The target is a ferric uptake regulator of the Fur family from Cellulosilyticum, and the binder is an antibody Fv. The site is mainly a helical stretch of the target and the loop that follows it. Every structure and binding effect here is a computed prediction, not a measurement.

Target sequence: MADGKKLRYSQQRERIYEYLLSSKEHHPSAEMVYDALRSEIQGLSLGTVYRNLRLLEDLGKIRRVASHQGIDRYDSCCSDHVHFFCQSCGYIENVPKADIEKIRAAVPLGSSYQLFKLDLTLTGLCSKCTIKEITKE

Starting antibody: VH: EVQLQESGPSLVKPSQTLSLTCSVTGDSVSEDLWSWIRKFPGNKLEYMGYINPYGNTNYHPSLKSRISITRDTSKNQHYLQLSSVTTEDTATYYCANLRRGYWGEGTLVTVSA VL: DIVLTQSPATLSVTPGDSVSLSCRASQSVYDLLHWYQQKSHESPRLLIKYASESMSGIPSRFSGSGSGTDFTLSINSVETEDFGMYFCQQDFSSHRTFGGGTKLEIK

Backbone model:
């Protein structure tokens, strides 16, 4: 009997995502994810790992980055991280992919550089909080 | 209760752009994956692509140069555009949330001169 | 692309018969295989997801089994409302594919 907790699918997906974040330099395979988590998640199967990896990839939280001998590897840092943070109400909005590509293209790096990741936080007031500030006076 | 409804022209001429709208009620277009699928004469189904909660898309490689899936979250709609159509694009087009099993009624689009 | 081969192409049965429909994948898709029913003039209806998980409201006479490359949809005691097309769909690749379908018709 495994010592792992029985988790709901959403909790399993969250734990898988956390593992990928902590292992980003290793680019784990699905089997490596399964092997690392099967002792802590009761009833985890490789099929369940693939279900969650498929959904995480579709949602844009991870990507397949390499295939070696038919074995895919996953990168939790494959997506650039650009988001807006409202310092008044705590609202967070993610910048659309098309606009991230424009930001990435504007980075003034020479052609001899390789850019692997963009992390950008925009801080200000969301539209609702901006309206509140304008009408306060 | 979630409902999906396709709308758009039923006849498109070759070389034109096919444009369809999917109207979603009972769920938010901004919070899940929304797909387009088509069924050719002869009952062959083809997955065309999806749009995700961040507005990112994934397209079938054979359609990549011609397809665009977009959305308007304020109208709770998502859209299919397929450019440079030929008679081989004649099919019934469905919008769907495959993960949850929701499908629109489908709309037949005929590409004919 | 992952090819899904469904057999038989047509299956003629008498109501009350029990039948099995086959779907074979060109490579392992683990359990990321779904089954759809499509009746005439209707949209596809998801019956079974992840090889064996029945959707809410699907009659208990429908069941799925298999993993890897070989999958089966079983219908215990076919009813007249069950005739139509049945498709499998793999969800392992981002380039989802459907099988060619099996037509279940009343003999």
């Amino acid at each position: 009997m495994a010592d792992g907790k029985k988790l709901r699918y959403s909790q399993q997906r969250e734990r898988i995502y956390e593992y990928l974040l902590s292992s980003k330099e290793h680019h784990p395979s699905a089997e490596m994810v399964y092997d690392a988590l099967r002792s802590e998640i009761q009833g985890l199967s490789l099929g369940t790992v693939y279900r969650n990896l498929r959904l995480l990839e579709d949602l844009g939280k991870i990507r397949r980055v390499a295939s070696h001998q038919g074995i895919d590897r996953y990168d939790s840092c494959c997506s650039d991280h650009v988001h807006f943070f409202c310092q008044s109400c705590g609202y967070i909005e993610n910048v659309p992919k098309a606009d991230i590509e424009k930001i990435r293209a504007a980075v003034p790096l020479g052609s001899s550089y390789q850019l692997f990741k963009l992390d950008l936080t925009l801080t200000g007031l969301c539209s609702k909080c901006t309206i509140k500030e304008i009408t306060k006076e | 209760e979630v409902q999906l409804q396709e709308s758009g022209p039923s006849l498109v001429k070759p070389s034109q752009t096919l444009s369809l709208t999917c109207s979603v009620t009972g769920d938010s277009v901004s919070e899940d994956l929304w797909s387009w699928i088509r069924k050719f004469p002869g009952n062959k189904l083809e997955y065309m692509g999806y749009i995700n909660p961040y507005g990112n898309t994934n397209y079938h490689p054979s359609l990549k140069s011609r397809i665009s899936i977009t959305r308007d979250t304020s109208k709770n709609q998502h859209y299919l555009q397929l450019s440079s159509v030929t008679t081989e694009d004649t099919a019934t087009y469905y919008c769907a949330n495959l993960r949850r099993g929701y499908w629109g009624e489908g709309t037949l689009v005929t590409v004919s001169a | 692309d992952i090819v899904l081969t469904q057999s038989p192409a047509t299956l003629s049965v008498t109501p009350g018969d029990s039948v099995s429909l086959s779907c074979r994948a060109s490579q392992s898709v683990y359990d990321l295989l779904h089954w759809y029913q499509q009746k005439s003039h209707e949209s596809p209806r998801l019956l079974i997801k992840y090889a064996s998980e029945s959707m809410s409201g699907i009659p208990s006479r429908f069941s799925g089994s298999g993993s890897g490359t070989d999958f089966t949809l079983s219908i215990n005691s076919v009813e007249t409302e069950d005739f139509g097309m049945y498709f499998c769909q793999q969800d392992f690749s981002s380039h989802r594919t459907f099988g060619g379908g099996t037509k279940l018709e009343i003999k």

Binder residues carry HC (heavy chain) or LC (light chain), and residues without a prefix are the target's. Numbering is sequential along each chain.

At the outset, the light chain covers L46, G47, Y50 and R51 and reaches D58, while the heavy chain meets L55, D58 and L59. Each variant is built on the best design so far, the current lead, and compared with it.

## Variant 1: LC D31Y/F92R

LC D31 in CDR-L1 forms a salt bridge with R51, and LC F92 in CDR-L3 lies against Y50. Replacing both gives a large predicted loss, and the starting design remains the lead. No reliable binding pose emerges. Removing an acid and adding a base near an arginine-rich helix may be unfavorable, but the two effects cannot be separated.

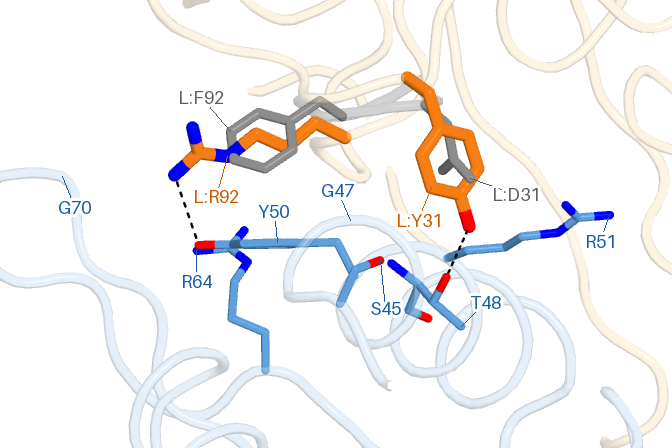
LC D31Y/F92R near target Y50, R51 and R64, with old side chains gray, new ones orange and target residues blue. Here and below, any dashes link polar atoms that lie close in one sampled model; the description keeps to bonds found in a majority of the models.

## Variant 2: LC S56D

LC S56 in CDR-L2 has no persistent contact with the target. Predicted binding is improved, and LC S56D is carried forward. The aspartate makes no lasting contact either, so the contacts do not explain the gain.

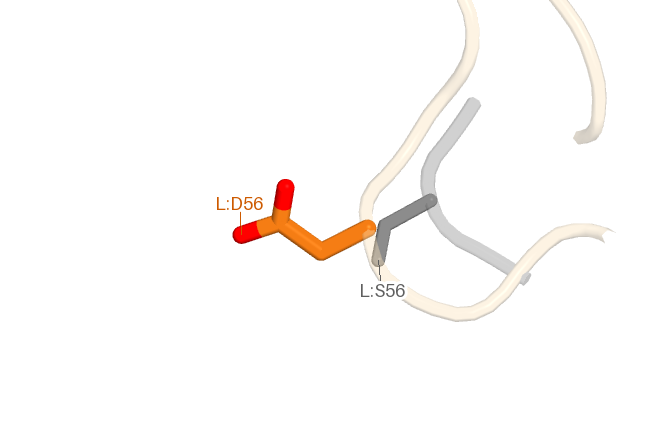
LC S56D, with no target residue close enough to be drawn.

## Variant 3: HC R99Y

HC R99 in CDR-H3 rests on L55, with its positive charge close to that of R13. Tyrosine is predicted to strengthen binding and joins the lead. It keeps the L55 contact and also meets D58, forming a hydrogen bond with it. That bond and relief from charge repulsion are plausible reasons in this pose.

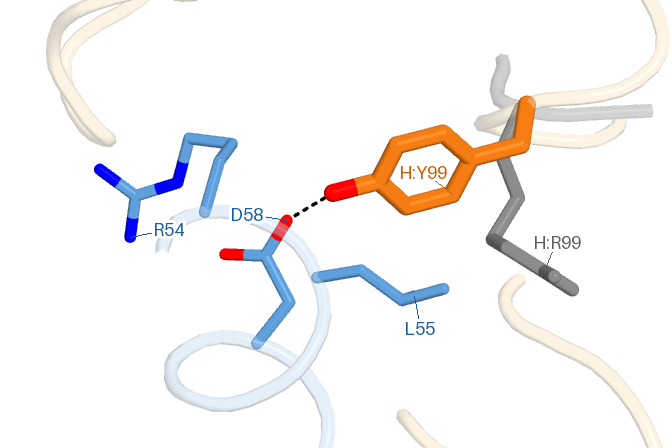
HC R99Y beside target R54, L55 and D58.

## Variant 4: LC L32D

LC L32 in CDR-L1 nestles against Y50, R51 and R54. Predicted binding is sharply reduced, so the leucine stays. The aspartate only grazes R51, and the pose shifts. Although an acid might seem suited to nearby arginines, this position probably needs nonpolar surface against the tyrosine ring and the arginines' carbon stems.

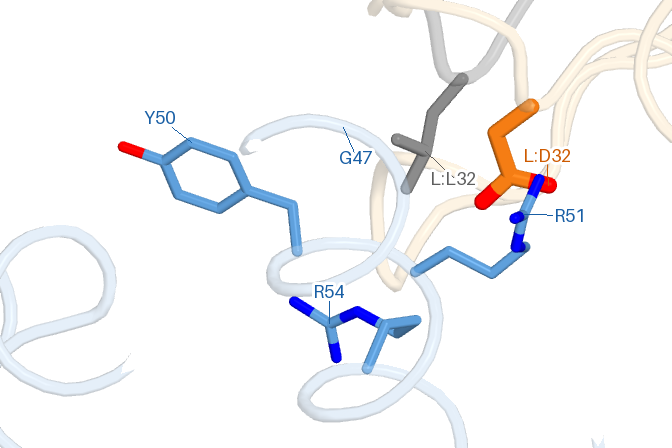
LC L32D among target G47, Y50, R51 and R54.

## Variant 5: LC D31L

This mutation replaces the aspartate that pairs with R51 by a leucine of similar size. The result is a large predicted loss, and the lead stands. Leucine merely brushes G47, and the hydrogen bond from HC Y50 to D58 also disappears. New contacts with R54 and D72 elsewhere do not compensate. The salt bridge appears important, which also fits variant 1.

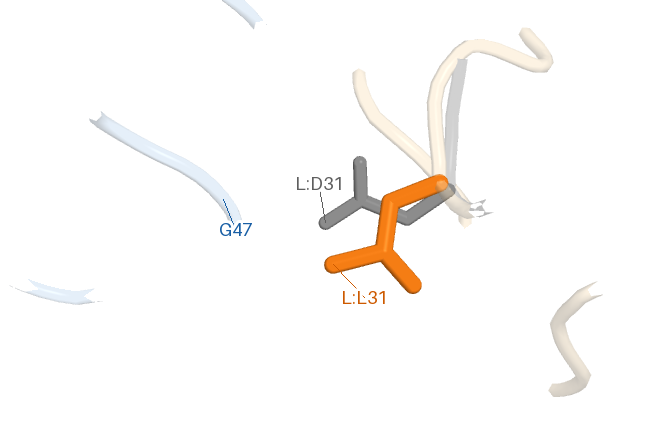
LC D31L near target G47, with the old binder superimposed on the new pose.

## Variant 6: HC Y99I

HC Y99 contacts L55 and hydrogen-bonds to D58. Isoleucine is predicted to weaken binding greatly and is not kept. It still touches L55 but loses D58, and the pose shifts. The missing hydrogen bond is probably only part of the cause, since arginine also lacked it; a short, branched side chain may fit poorly here.

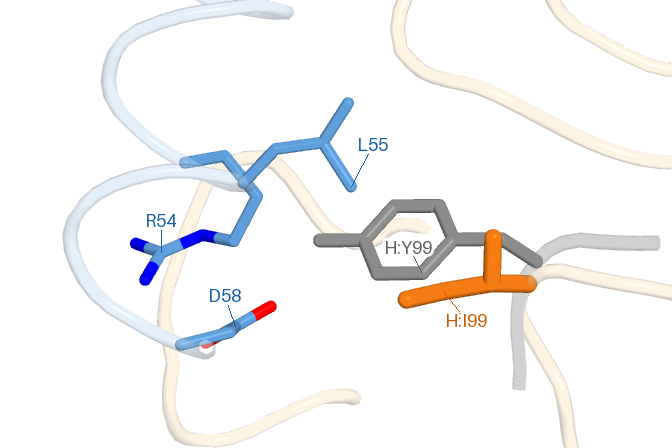
HC Y99I beside target R54, L55 and D58.

## Variant 7: LC E53W

LC E53 in CDR-L2 makes its own salt bridge to R51. With tryptophan, predicted binding falls steeply, and the glutamate is retained. The indole does lie against R51, but ring contact apparently cannot replace the charge pair.

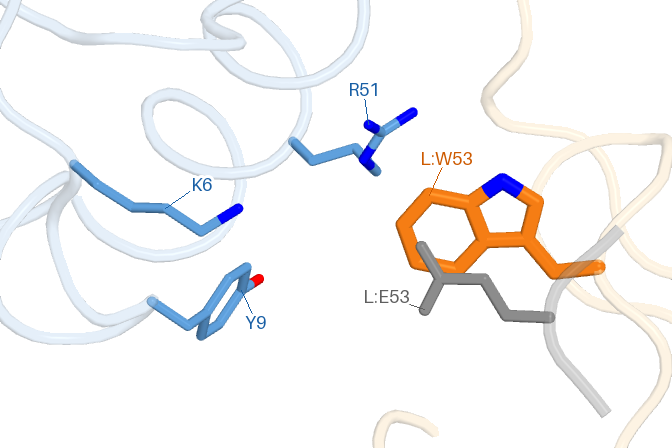
LC E53W near target K6, Y9 and R51.

## Variant 8: LC E53K

Here the same glutamate, still paired with R51, becomes lysine. A large predicted loss follows, leaving the lead as it is. Lysine finds no stable partner on the target. Since neutral and positive replacements both fare badly, the likely common cause is the lost salt bridge.

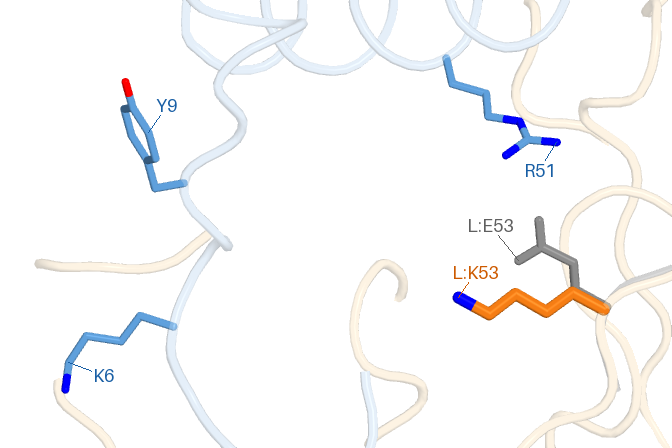
LC E53K near target K6, Y9 and R51.

## Variant 9: HC L33A/LC S94Q

HC L33 in CDR-H1 leans on D58, while LC S94 in CDR-L3 skims R54 and D58. Together the mutations give a predicted gain, and both enter the lead. The alanine still touches D58, and the glutamine reaches R64 on a target strand.

The pose shifts: HC N52 and HC Y54 now meet G60, and LC D91 meets R54. Meanwhile HC Y50, HC N52 and HC Y99 lose their hydrogen bonds to D58. The new seating may outweigh those bonds, but neither mutation can be credited alone.

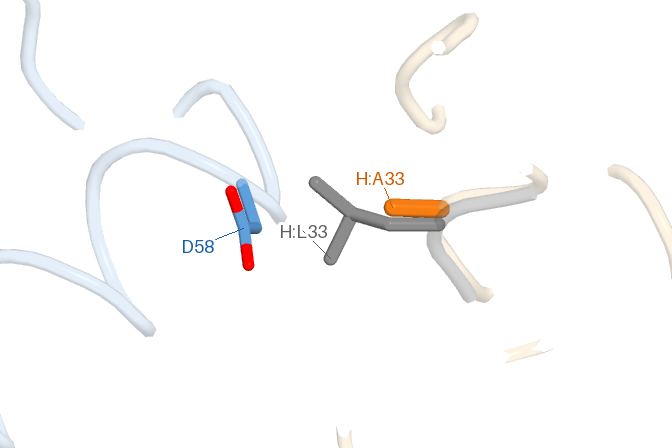
HC L33A near target D58, with the old binder superimposed on the new pose.

## Variant 10: LC R96P

LC R96 in CDR-L3 forms a salt bridge with D58 while lying against the like-charged R54. Proline is predicted to weaken binding, so the arginine stays. Only a faint R54 contact remains at this position, although HC Y50 regains its hydrogen bond to D58 and the LC D91 backbone gains one to R54. The salt bridge seems worth the nearby repulsion, though proline may also constrain the loop.

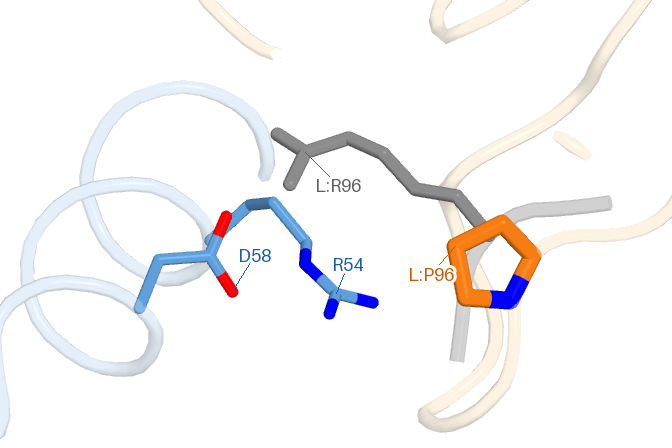
LC R96P beside target R54 and D58.

## Variant 11: LC Y30N/L32F

In CDR-L1, LC Y30 covers L46 and Y50, and LC L32 sits against Y50 and R51. Predicted binding is greatly reduced, and neither mutation is kept. The complex has no dependable pose to inspect. Asparagine may remove useful ring contact, or phenylalanine may crowd the helix; this pair cannot tell us which.

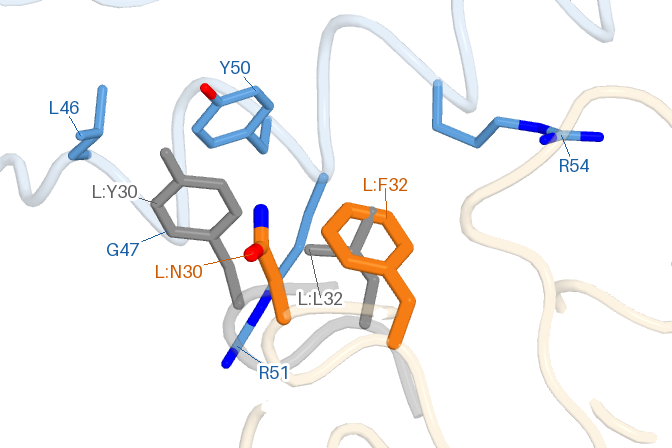
LC Y30N/L32F near target L46, Y50, R51 and R54.

## Variant 12: LC F92W/R96Y

LC F92 touches Y50 and hydrogen-bonds to R64 through its backbone, while LC R96 pairs with D58. The double mutation brings a large predicted loss and is set aside. Tryptophan keeps the earlier contacts and adds others with R54 and R64, and tyrosine hydrogen-bonds to D58. However, the salt bridge is gone, and several contacts elsewhere drop out, including LC Y30 with L46. The lost charge pair would fit variant 10, but the bulkier tryptophan may contribute.

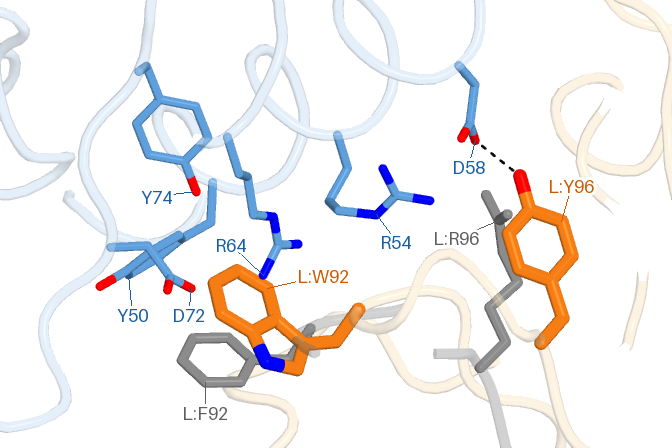
LC F92W/R96Y among target Y50, R54, D58 and R64.

## Variant 13: LC D91M/S93V

In CDR-L3, LC D91 lies against R54, and the backbone of LC S93 hydrogen-bonds to it. Predicted binding is reduced, and the lead is unchanged. Both new residues make only glancing contact with R54, and LC F92 loses its backbone bond to R64, although the heavy chain regains hydrogen bonds to D58. The nonpolar pair probably disturbs how this loop meets the arginines.

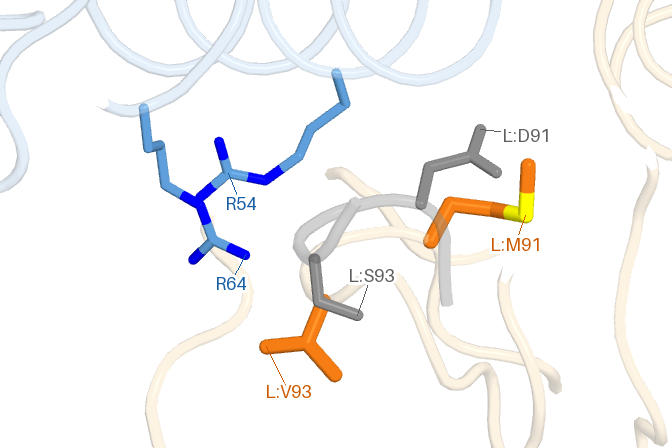
LC D91M/S93V near target R54 and R64.

## Variant 14: LC F92M

This time LC F92, with its Y50 contact and backbone bond to R64, is changed alone. Predicted binding is essentially unchanged, and the lead keeps phenylalanine. Methionine preserves both interactions, suggesting that a flexible hydrophobic side chain can stand in for the ring.

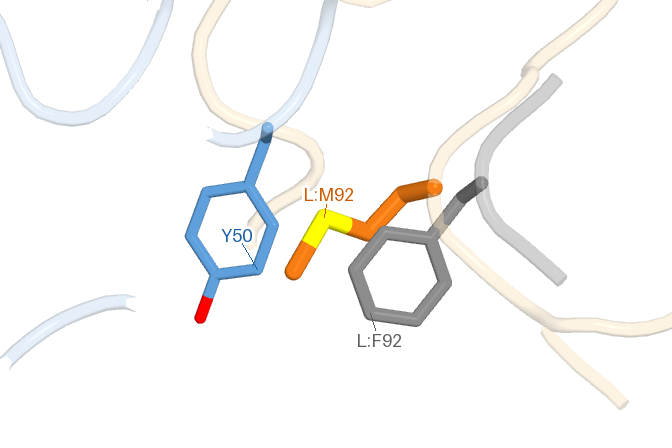
LC F92M beside target Y50.

## Variant 15: HC Y99R

In the current lead, HC Y99 touches only L55, and this mutation restores the original arginine. Predicted binding is about the same, so tyrosine stays. Arginine also rests on L55. The contrast with variant 3 probably reflects the shifted pose, in which tyrosine no longer bonds to D58. A mutation's value can depend on the changes made after it.

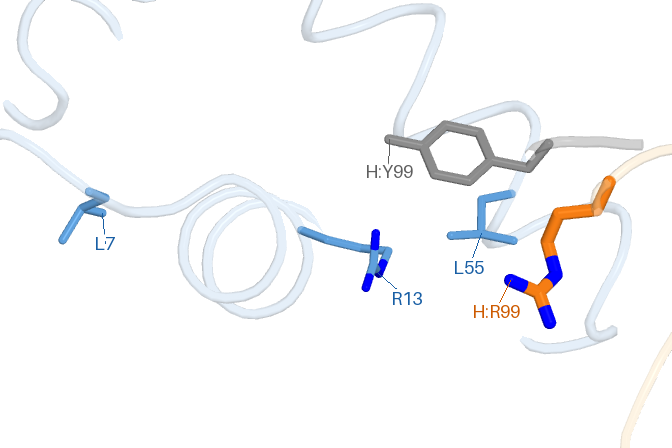
HC Y99R near target L7, R13 and L55.

## The final design and its target

The best design overall is variant 9, carrying HC L33A/R99Y and LC S56D/S94Q. It shows a large predicted gain over the start, with moderate confidence in the modelled interface.

Final antibody: VH: EVQLQESGPSLVKPSQTLSLTCSVTGDSVSEDAWSWIRKFPGNKLEYMGYINPYGNTNYHPSLKSRISITRDTSKNQHYLQLSSVTTEDTATYYCANLYRGYWGEGTLVTVSA VL: DIVLTQSPATLSVTPGDSVSLSCRASQSVYDLLHWYQQKSHESPRLLIKYASESMDGIPSRFSGSGSGTDFTLSINSVETEDFGMYFCQQDFSQHRTFGGGTKLEIK

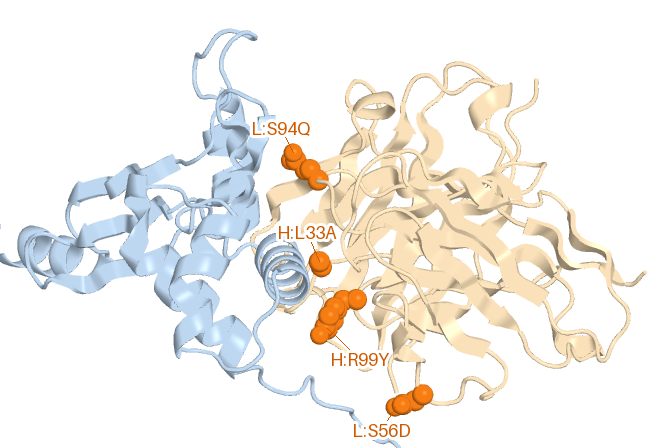
The final complex, with the target pale blue, the binder pale orange and side chains that differ from the start as orange spheres.

The predictions favor a binder that matches the charges on the target's helix: acids at LC 31 and LC 53 for R51, and arginine at LC 96 for D58. Around Y50 they favor nonpolar contact, with leucine at LC 32, phenylalanine or methionine at LC 92 and, less certainly, tyrosine at LC 30. Against L55, HC 99 takes tyrosine or, in the final pose, arginine.

Near R54, the polar pair LC D91 and LC S93 is preferred. Alanine at HC 33 and glutamine at LC 94 are supported only together, and aspartate at LC 56 is favored without an evident contact. The changes to avoid are an acid at LC 32, isoleucine at HC 99, and any trade of a salt bridge to R51 or D58 for hydrophobic bulk.